User: The target is transcription elongation factor 1 homolog from Microsporidia, and the binder is a nanobody. Where do they meet?

Target: MGRKKVRRAKIKKPRTILPLEKRFACPKCNQDSVVQCKVIKHQSKGYAICTVCQAQFRCEANNLTNPIDIYSEWIDECNK

Starting nanobody: EVQLVESGGGLVQAGGSLRLSCVASGIISSSSSMAWYRQPPGNERDWVATIWPEMLVYADSVKGRFTVSRDNAKNTLYLQMNSLEPEDTATYYCWDKARNIWGQGTLVTVSS

Advisor: The site lies mostly on target strands, including Gln36, Lys38, Tyr47, Ile49 and Gln54 through Arg58. The nanobody approaches mainly through its CDR2 loop, helped by CDR1, CDR3 and the framework. Numbering is sequential along each chain, with no antibody scheme. All structures and outcomes here are computed predictions, not laboratory measurements.

User: Binder Trp52 in CDR2 rests against target Tyr47, Ile49, Gln56, Phe57 and Arg58, and Lys97 in CDR3 against target Gln54 and Gln56. Does the p.Trp52Tyr/p.Lys97Arg variant retain less predicted affinity than the start?

Advisor: Yes, it is predicted to retain less, so the start remains the running best. Tyr52 keeps only target Tyr47 and Gln56, although binder Pro53 now meets Tyr47 too and Arg97 hydrogen-bonds to the target's Gln54 backbone. Either change could be responsible.

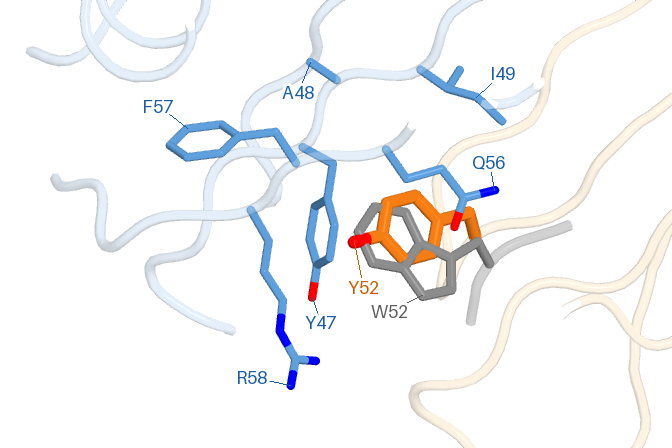
The p.Trp52Tyr change, old side chain gray and new orange, with target residues including Tyr47 and Gln56 in blue. Only one of the repeated predictions is pictured each time, with dashes for its possible hydrogen bonds; the text counts only contacts that most of the models share.

User: Ser33 in CDR1 hydrogen-bonds to target Gln56, which binder Lys97 also touches. Categorise p.Ser33Tyr/p.Lys97Ser: affinity-enhancing, affinity-reducing or affinity-neutral.

Advisor: Strongly affinity-reducing, by prediction. No reliable bound arrangement emerges, so there are no new contacts to read. Tyrosine may crowd the target's glutamines, or serine may be too short to replace lysine.

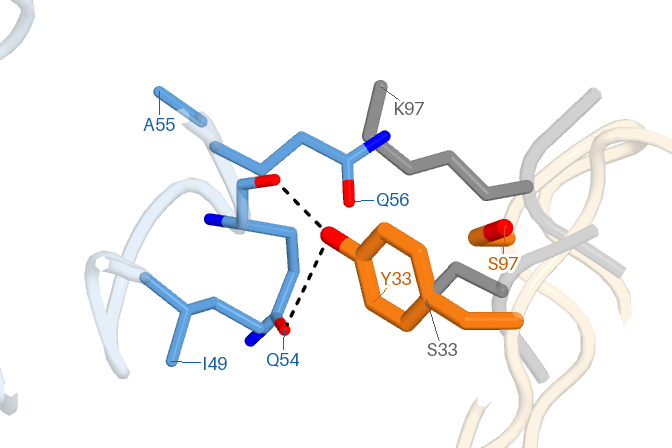
The p.Ser33Tyr/p.Lys97Ser changes beside target Gln54 and Gln56.

User: Next to binder Trp52 and its broad contact patch, Pro53 only grazes target Tyr47 and Arg58. Is p.Trp52Tyr/p.Pro53Val expected to keep, gain or lose binding?

Advisor: It is expected to gain a great deal, and becomes the running best. Tyr52 covers target Tyr47, Ile49, Gln56 and Arg58, Val53 settles against Tyr47, and binder Met55 adds target Ala48. Valine may improve hydrophobic contact or let the loop relax, but neither change is tested alone.

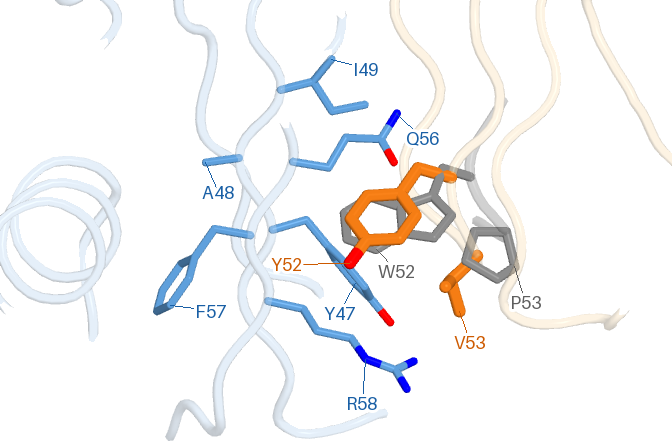
The p.Trp52Tyr/p.Pro53Val changes with target Tyr47, Ile49, Gln56 and Arg58.

User: In CDR1, Ser31 brushes target Arg58 and Ser33 bonds to target Gln56. State whether p.Ser31Val/p.Ser33Leu is favourable or unfavourable for binding.

Advisor: Neither; it looks neutral in the prediction and is not kept. Val31 stays peripheral. Leu33 trades the hydrogen bond for packing against target Gln54 and Gln56, while binder Lys97 stops packing against Gln54 and hydrogen-bonds to both. These exchanges may cancel.

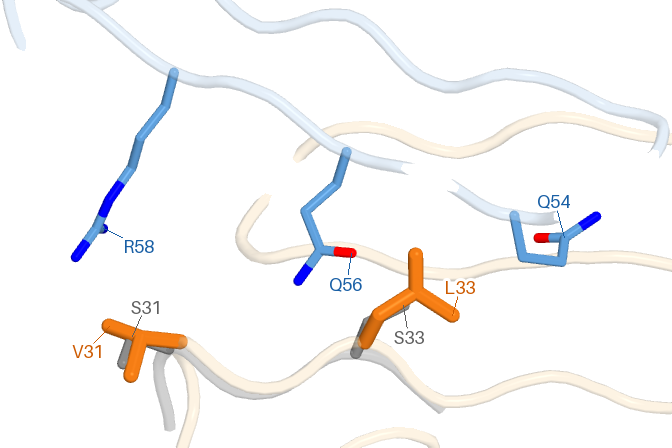
The p.Ser31Val/p.Ser33Leu changes near target Gln54, Gln56 and Arg58, with the old binder laid onto the new pose.

User: Met55 in CDR2 lies across target Gln36, Cys37, Lys38, Tyr47, Ala48 and Ile49, whereas binder Ser31 hardly reaches target Arg58. Does p.Ser31Asp/p.Met55Thr render the binder less effective?

Advisor: Yes, it is predicted to be far less effective. No dependable complex appears. The likelier cause is the loss of methionine, whose long, flexible chain spans surface that a short threonine cannot.

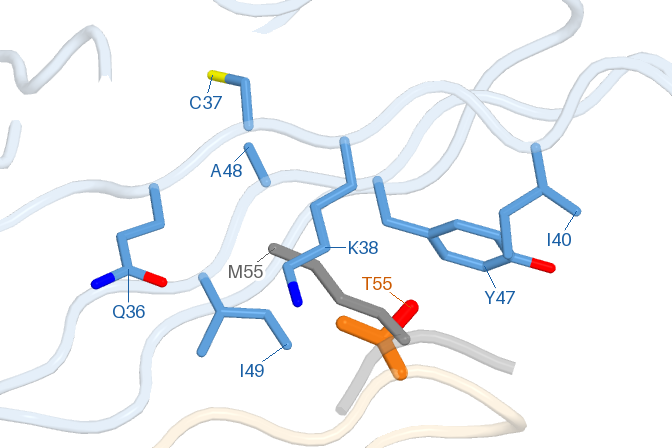
The p.Met55Thr change among target Gln36, Lys38, Tyr47 and Ile49.

User: Thr50 in CDR2 hydrogen-bonds to target Gln54. Does p.Thr50Ser make this a better binder?

Advisor: No, a worse one, as modelled. Serine keeps the bond, so the contacts do not explain the drop. Threonine's methyl group might fill space or steady the hydroxyl.

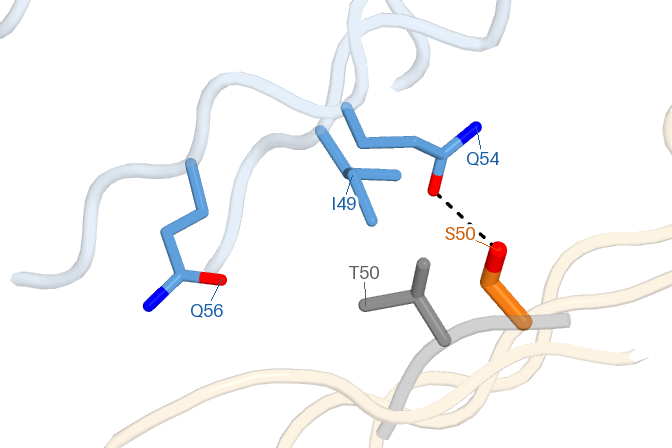
The p.Thr50Ser change beside target Ile49, Gln54 and Gln56.

User: Binder Tyr52 covers target Tyr47, Ile49, Gln56 and Arg58, while Leu56 in CDR2 has no lasting contact. Does p.Tyr52Lys/p.Leu56Ile retain less affinity than the running best?

Advisor: Yes, far less is predicted, and the nanobody cannot be placed with confidence. Lysine removes a flat ring and brings positive charge near target Arg58, a plausible cause, though isoleucine may contribute.

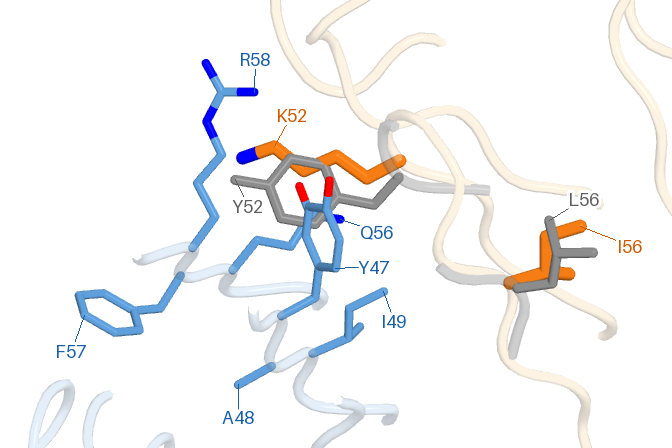
The p.Tyr52Lys/p.Leu56Ile variant laid onto the earlier pose, near target Tyr47, Gln56 and Arg58.

User: Binder Met55 spans the target strands bearing Lys38 and Tyr47, and Tyr58 in CDR2 skims target Gln36. How would you categorise p.Met55Pro/p.Tyr58Asn?

Advisor: As sharply affinity-reducing in the prediction. Its placement is uncertain. Proline lacks methionine's reach and constrains the backbone, which probably matters, but asparagine's effect cannot be separated.

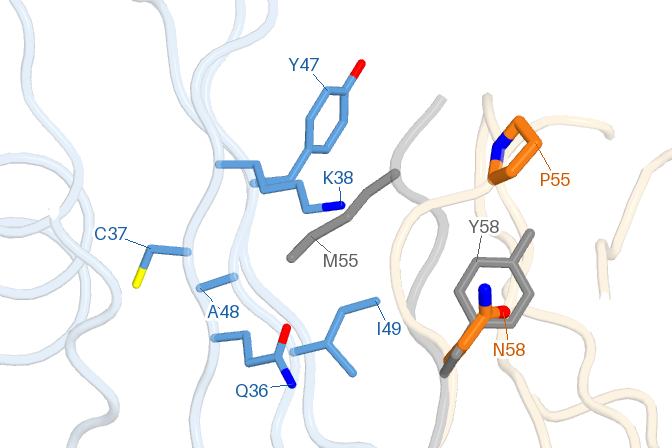
The p.Met55Pro/p.Tyr58Asn variant laid onto the earlier pose, near target Gln36, Lys38 and Tyr47.

User: Binder Tyr52 leans on target Tyr47 and its neighbours, and binder Tyr58 just reaches target Gln36. Should p.Tyr52Asn/p.Tyr58Val keep, gain or lose binding?

Advisor: It is expected to lose heavily. No convincing bound structure results. A small, polar asparagine probably cannot replace the ring's broad surface, and removing Tyr58 may add to the cost.

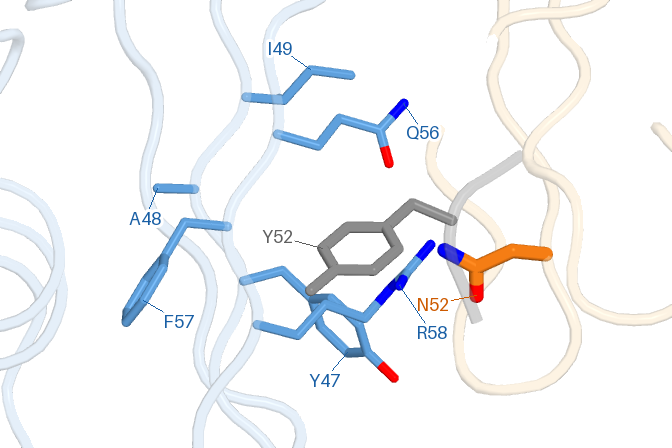
The p.Tyr52Asn change with target Tyr47, Ile49, Gln56 and Arg58.

User: Is p.Ser31Ala/p.Met55Val favourable or unfavourable, given serine's faint contact with target Arg58 and methionine's spread around target Lys38 and Tyr47?

Advisor: Very unfavourable, by prediction, with no trustworthy docking. Valine is hydrophobic but short and branched. Together with the threonine and proline variants, this suggests binder position 55 needs length, although each carries a second change.

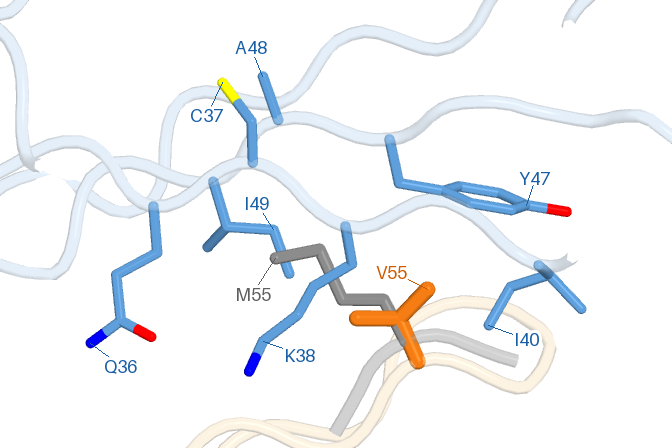
The p.Met55Val change among target Gln36, Lys38, Tyr47 and Ile49.

User: Val57 in CDR2 sits against target Ile49, and binder Ser31 at the fringe of target Arg58. Does p.Ser31Asn/p.Val57Tyr render the binder less effective?

Advisor: Yes, much less effective, as computed. The complex is too uncertain for contacts to explain why. Tyrosine's hydroxyl might be buried without a partner, or asparagine might disturb CDR1.

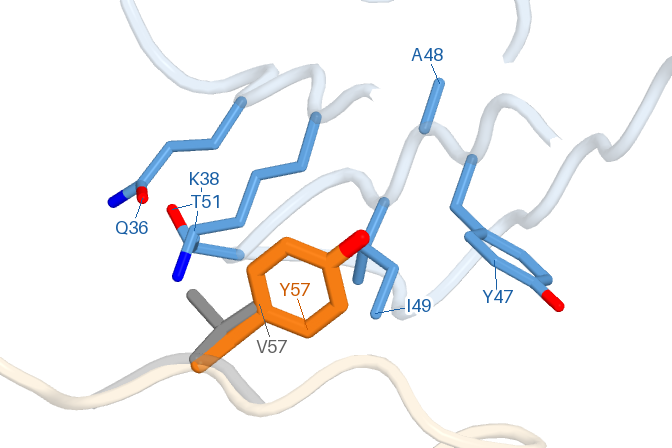
The p.Val57Tyr change, laid onto the earlier pose, near target Gln36, Lys38 and Ile49.

User: From those same contacts with target Arg58 and Ile49, does p.Ser31Asp/p.Val57Phe make a better binder?

Advisor: Yes, it is predicted to, and it becomes the running best. Asp31 forms a salt bridge with target Arg58, and binder Phe57 spreads over target Gln36, Lys38, Tyr47, Ala48 and Ile49. Binder Trp47 gains target Ile49, and the binder's Tyr58 backbone bonds to target Gln36. Binder Met55 exchanges target Gln36 and Cys37 for Ile40, while binder Glu54 stops packing against target Gln43.

Both charge pairing and wider packing plausibly help. Phenylalanine's fit suggests that ring size alone is not the tyrosine variant's problem.

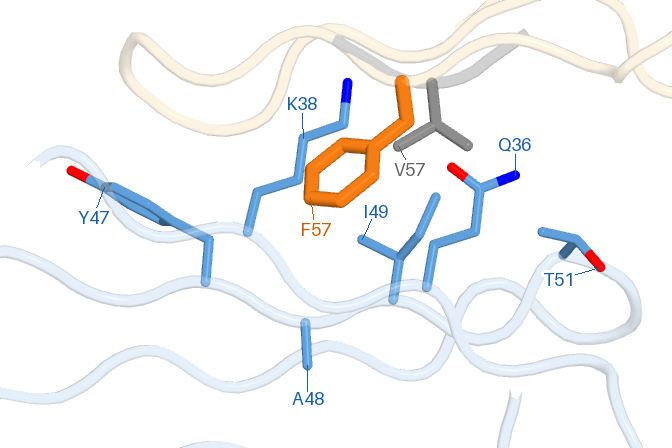
The p.Val57Phe change with target Gln36, Lys38, Tyr47, Ala48 and Ile49.

User: Binder Tyr52 now touches target Tyr47, Gln56, Phe57 and Arg58. Does p.Tyr52Leu retain less affinity than the running best?

Advisor: Yes, its predicted affinity is lower. Leucine keeps target Tyr47 and Gln56 but misses the target's Phe57 and Arg58. A new bond from the binder's Asp31 backbone to Arg58 apparently does not compensate. This lone change suggests an aromatic face offers more than hydrophobicity does by itself.

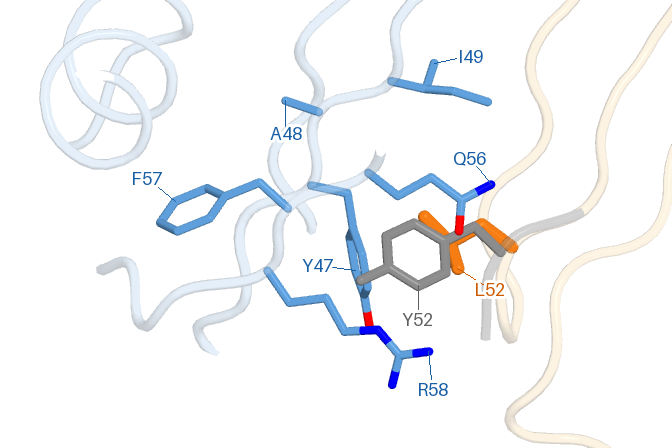
The p.Tyr52Leu change beside target Tyr47, Gln56, Phe57 and Arg58.

User: Binder Asp31 pairs with target Arg58, and binder Ser33 bonds to target Gln56. Categorise the effect of p.Asp31Glu/p.Ser33Gln on affinity.

Advisor: Strongly affinity-reducing, as modelled. Glu31 keeps the salt bridge, and Gln33 bonds to target Gln54 while resting on Gln56. However, binder Trp47, Tyr52 and Lys97 lose their packing with target Ile49, Phe57 and Gln56, respectively. The longer side chains may prop the surfaces apart.

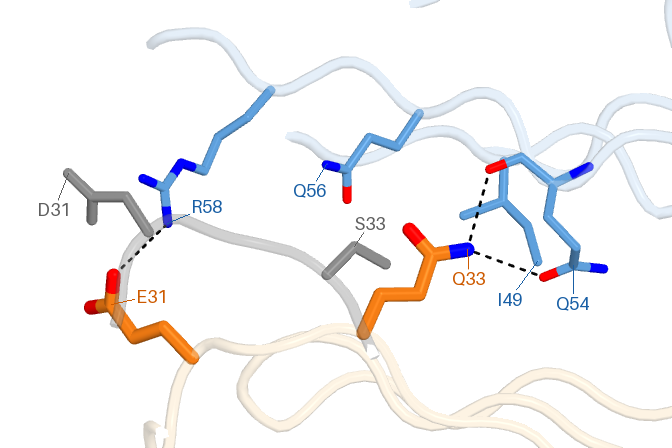
The p.Asp31Glu/p.Ser33Gln changes with target Gln54, Gln56 and Arg58.

User: Binder Lys97 lies along target Gln54 and Gln56. Is p.Lys97Arg alone expected to keep, gain or lose binding?

Advisor: A large loss is expected. Arginine still meets target Gln56 but replaces packing against Gln54 with a bond to its backbone. That modest difference hardly explains the size of the drop; perhaps arginine's wider tip fits poorly.

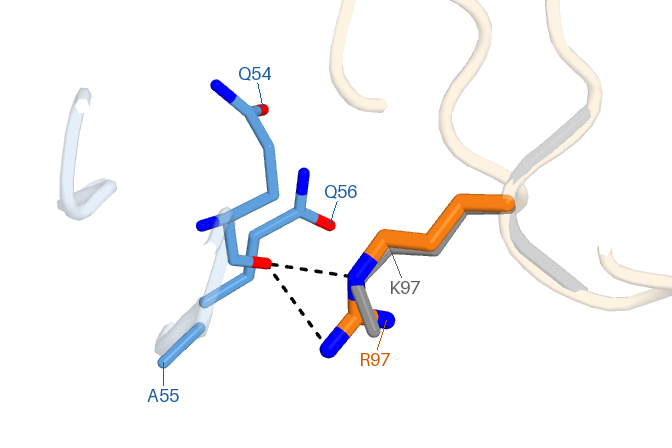
The p.Lys97Arg change near target Gln54, Ala55 and Gln56, with the old binder laid onto the new pose.

User: Binder Tyr52 and Phe57 share target Tyr47, reaching target Arg58 and Gln36, respectively. State whether p.Tyr52Thr/p.Phe57Ser is favourable or unfavourable.

Advisor: Highly unfavourable in the prediction, leaving no credible binding geometry. Exchanging both rings for small polar groups probably strips away much of the central packing.

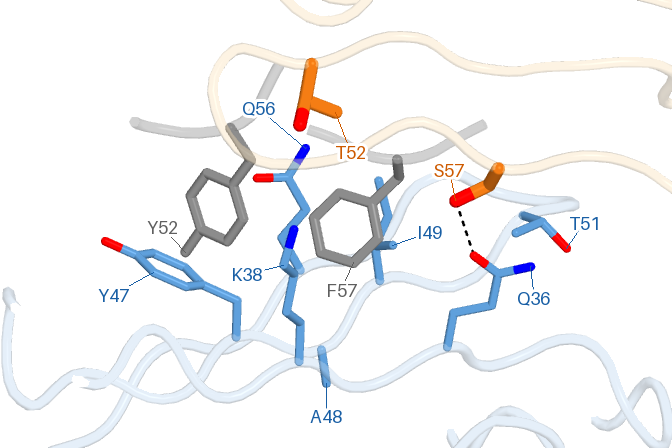
The p.Tyr52Thr/p.Phe57Ser changes with target Gln36, Tyr47, Ile49 and Gln56.

User: Binder Tyr52 meets target Tyr47 and Gln56 through Arg58, and binder Lys97 meets target Gln54 and Gln56. Does p.Tyr52Trp/p.Lys97Arg render the binder less effective?

Advisor: Yes, far less effective, by prediction. Tryptophan keeps tyrosine's partners, Arg97 bonds to target Gln56 and the Gln54 backbone, and binder Glu54 bonds to target His42. Yet binder Val53 and Phe57 lose target Tyr47, and binder Trp47 loses target Ile49. Arginine's large cost on its own could account for this, so tryptophan's share is unclear.

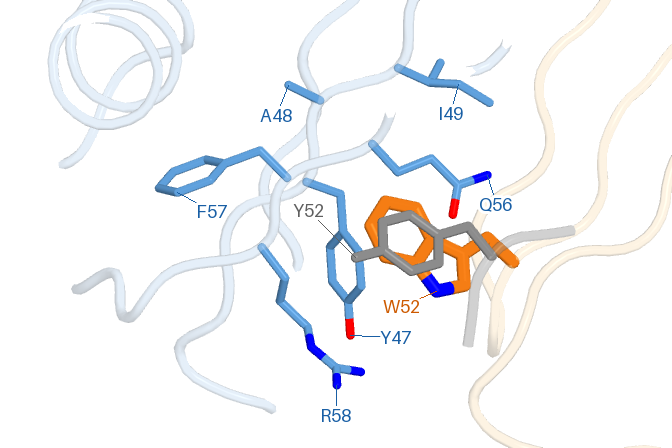
The p.Tyr52Trp change beside target Tyr47, Gln56, Phe57 and Arg58.

User: In the running best, Leu56 hydrogen-bonds through its backbone to target Lys38. Does p.Leu56Pro make this a better binder?

Advisor: Yes, as modelled it does, and it becomes the running best. Proline keeps the same bond, so contacts do not explain the gain. Its ring may hold CDR2 in a shape that presents binder Met55 and Phe57 to the target.

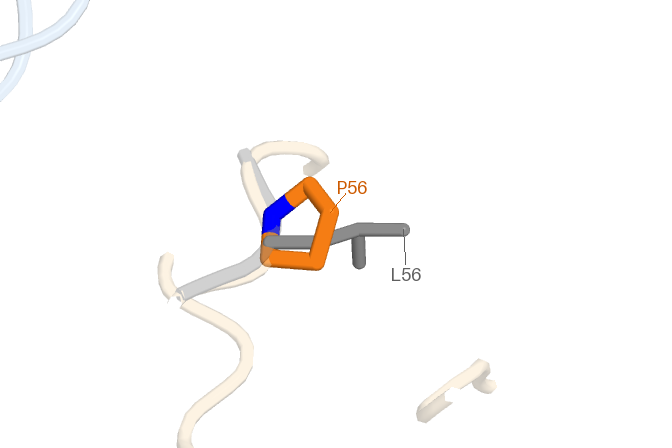
The p.Leu56Pro change, with no target residue close enough to be drawn.

User: Which design is best overall?

Advisor: The one carrying p.Ser31Asp/p.Trp52Tyr/p.Pro53Val/p.Leu56Pro/p.Val57Phe. It is predicted to bind far better than the start, with a confidently modelled interface.

Final nanobody: EVQLVESGGGLVQAGGSLRLSCVASGIISSDSSMAWYRQPPGNERDWVATIYVEMPFYADSVKGRFTVSRDNAKNTLYLQMNSLEPEDTATYYCWDKARNIWGQGTLVTVSS

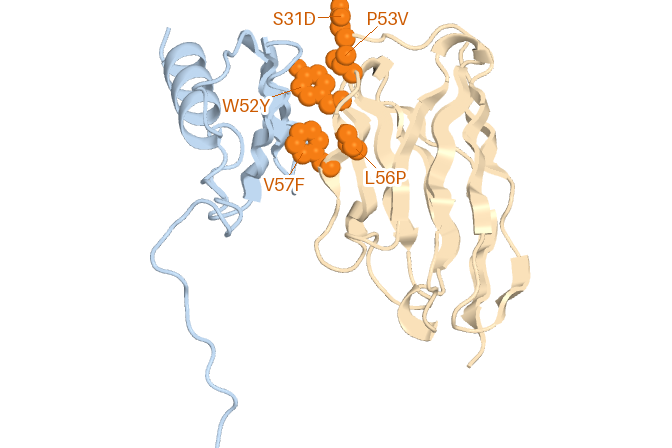
The whole final complex, target pale blue and binder pale orange, with side chains that differ from the start as orange spheres.

User: What does this target want from a binder?

Advisor: The predictions favour a CDR2 that closely covers target Tyr47 and Ile49. On the binder, that means an aromatic ring at 52, valine at 53, a long, flexible methionine at 55, proline at 56 and phenylalanine at 57. Support for 53, 55 and 57 comes only from paired changes.

Around this core, the favoured design pairs binder Asp31 with target Arg58, and sets binder Ser33, Thr50, Trp95 and Lys97 against the target's Gln54 and Gln56 patch. Framework Asp60 and Lys63, never varied, form salt bridges with target Arg23 and Glu21.

The predictions argue against leucine at binder position 52, serine at 50 and arginine at 97. Less directly, they disfavour nonaromatic polar residues at 52, short side chains at 55, tyrosine or serine at 57, and glutamate at 31 combined with glutamine at 33. Extra hydrogen bonds appear to be a poor trade when they cost close packing.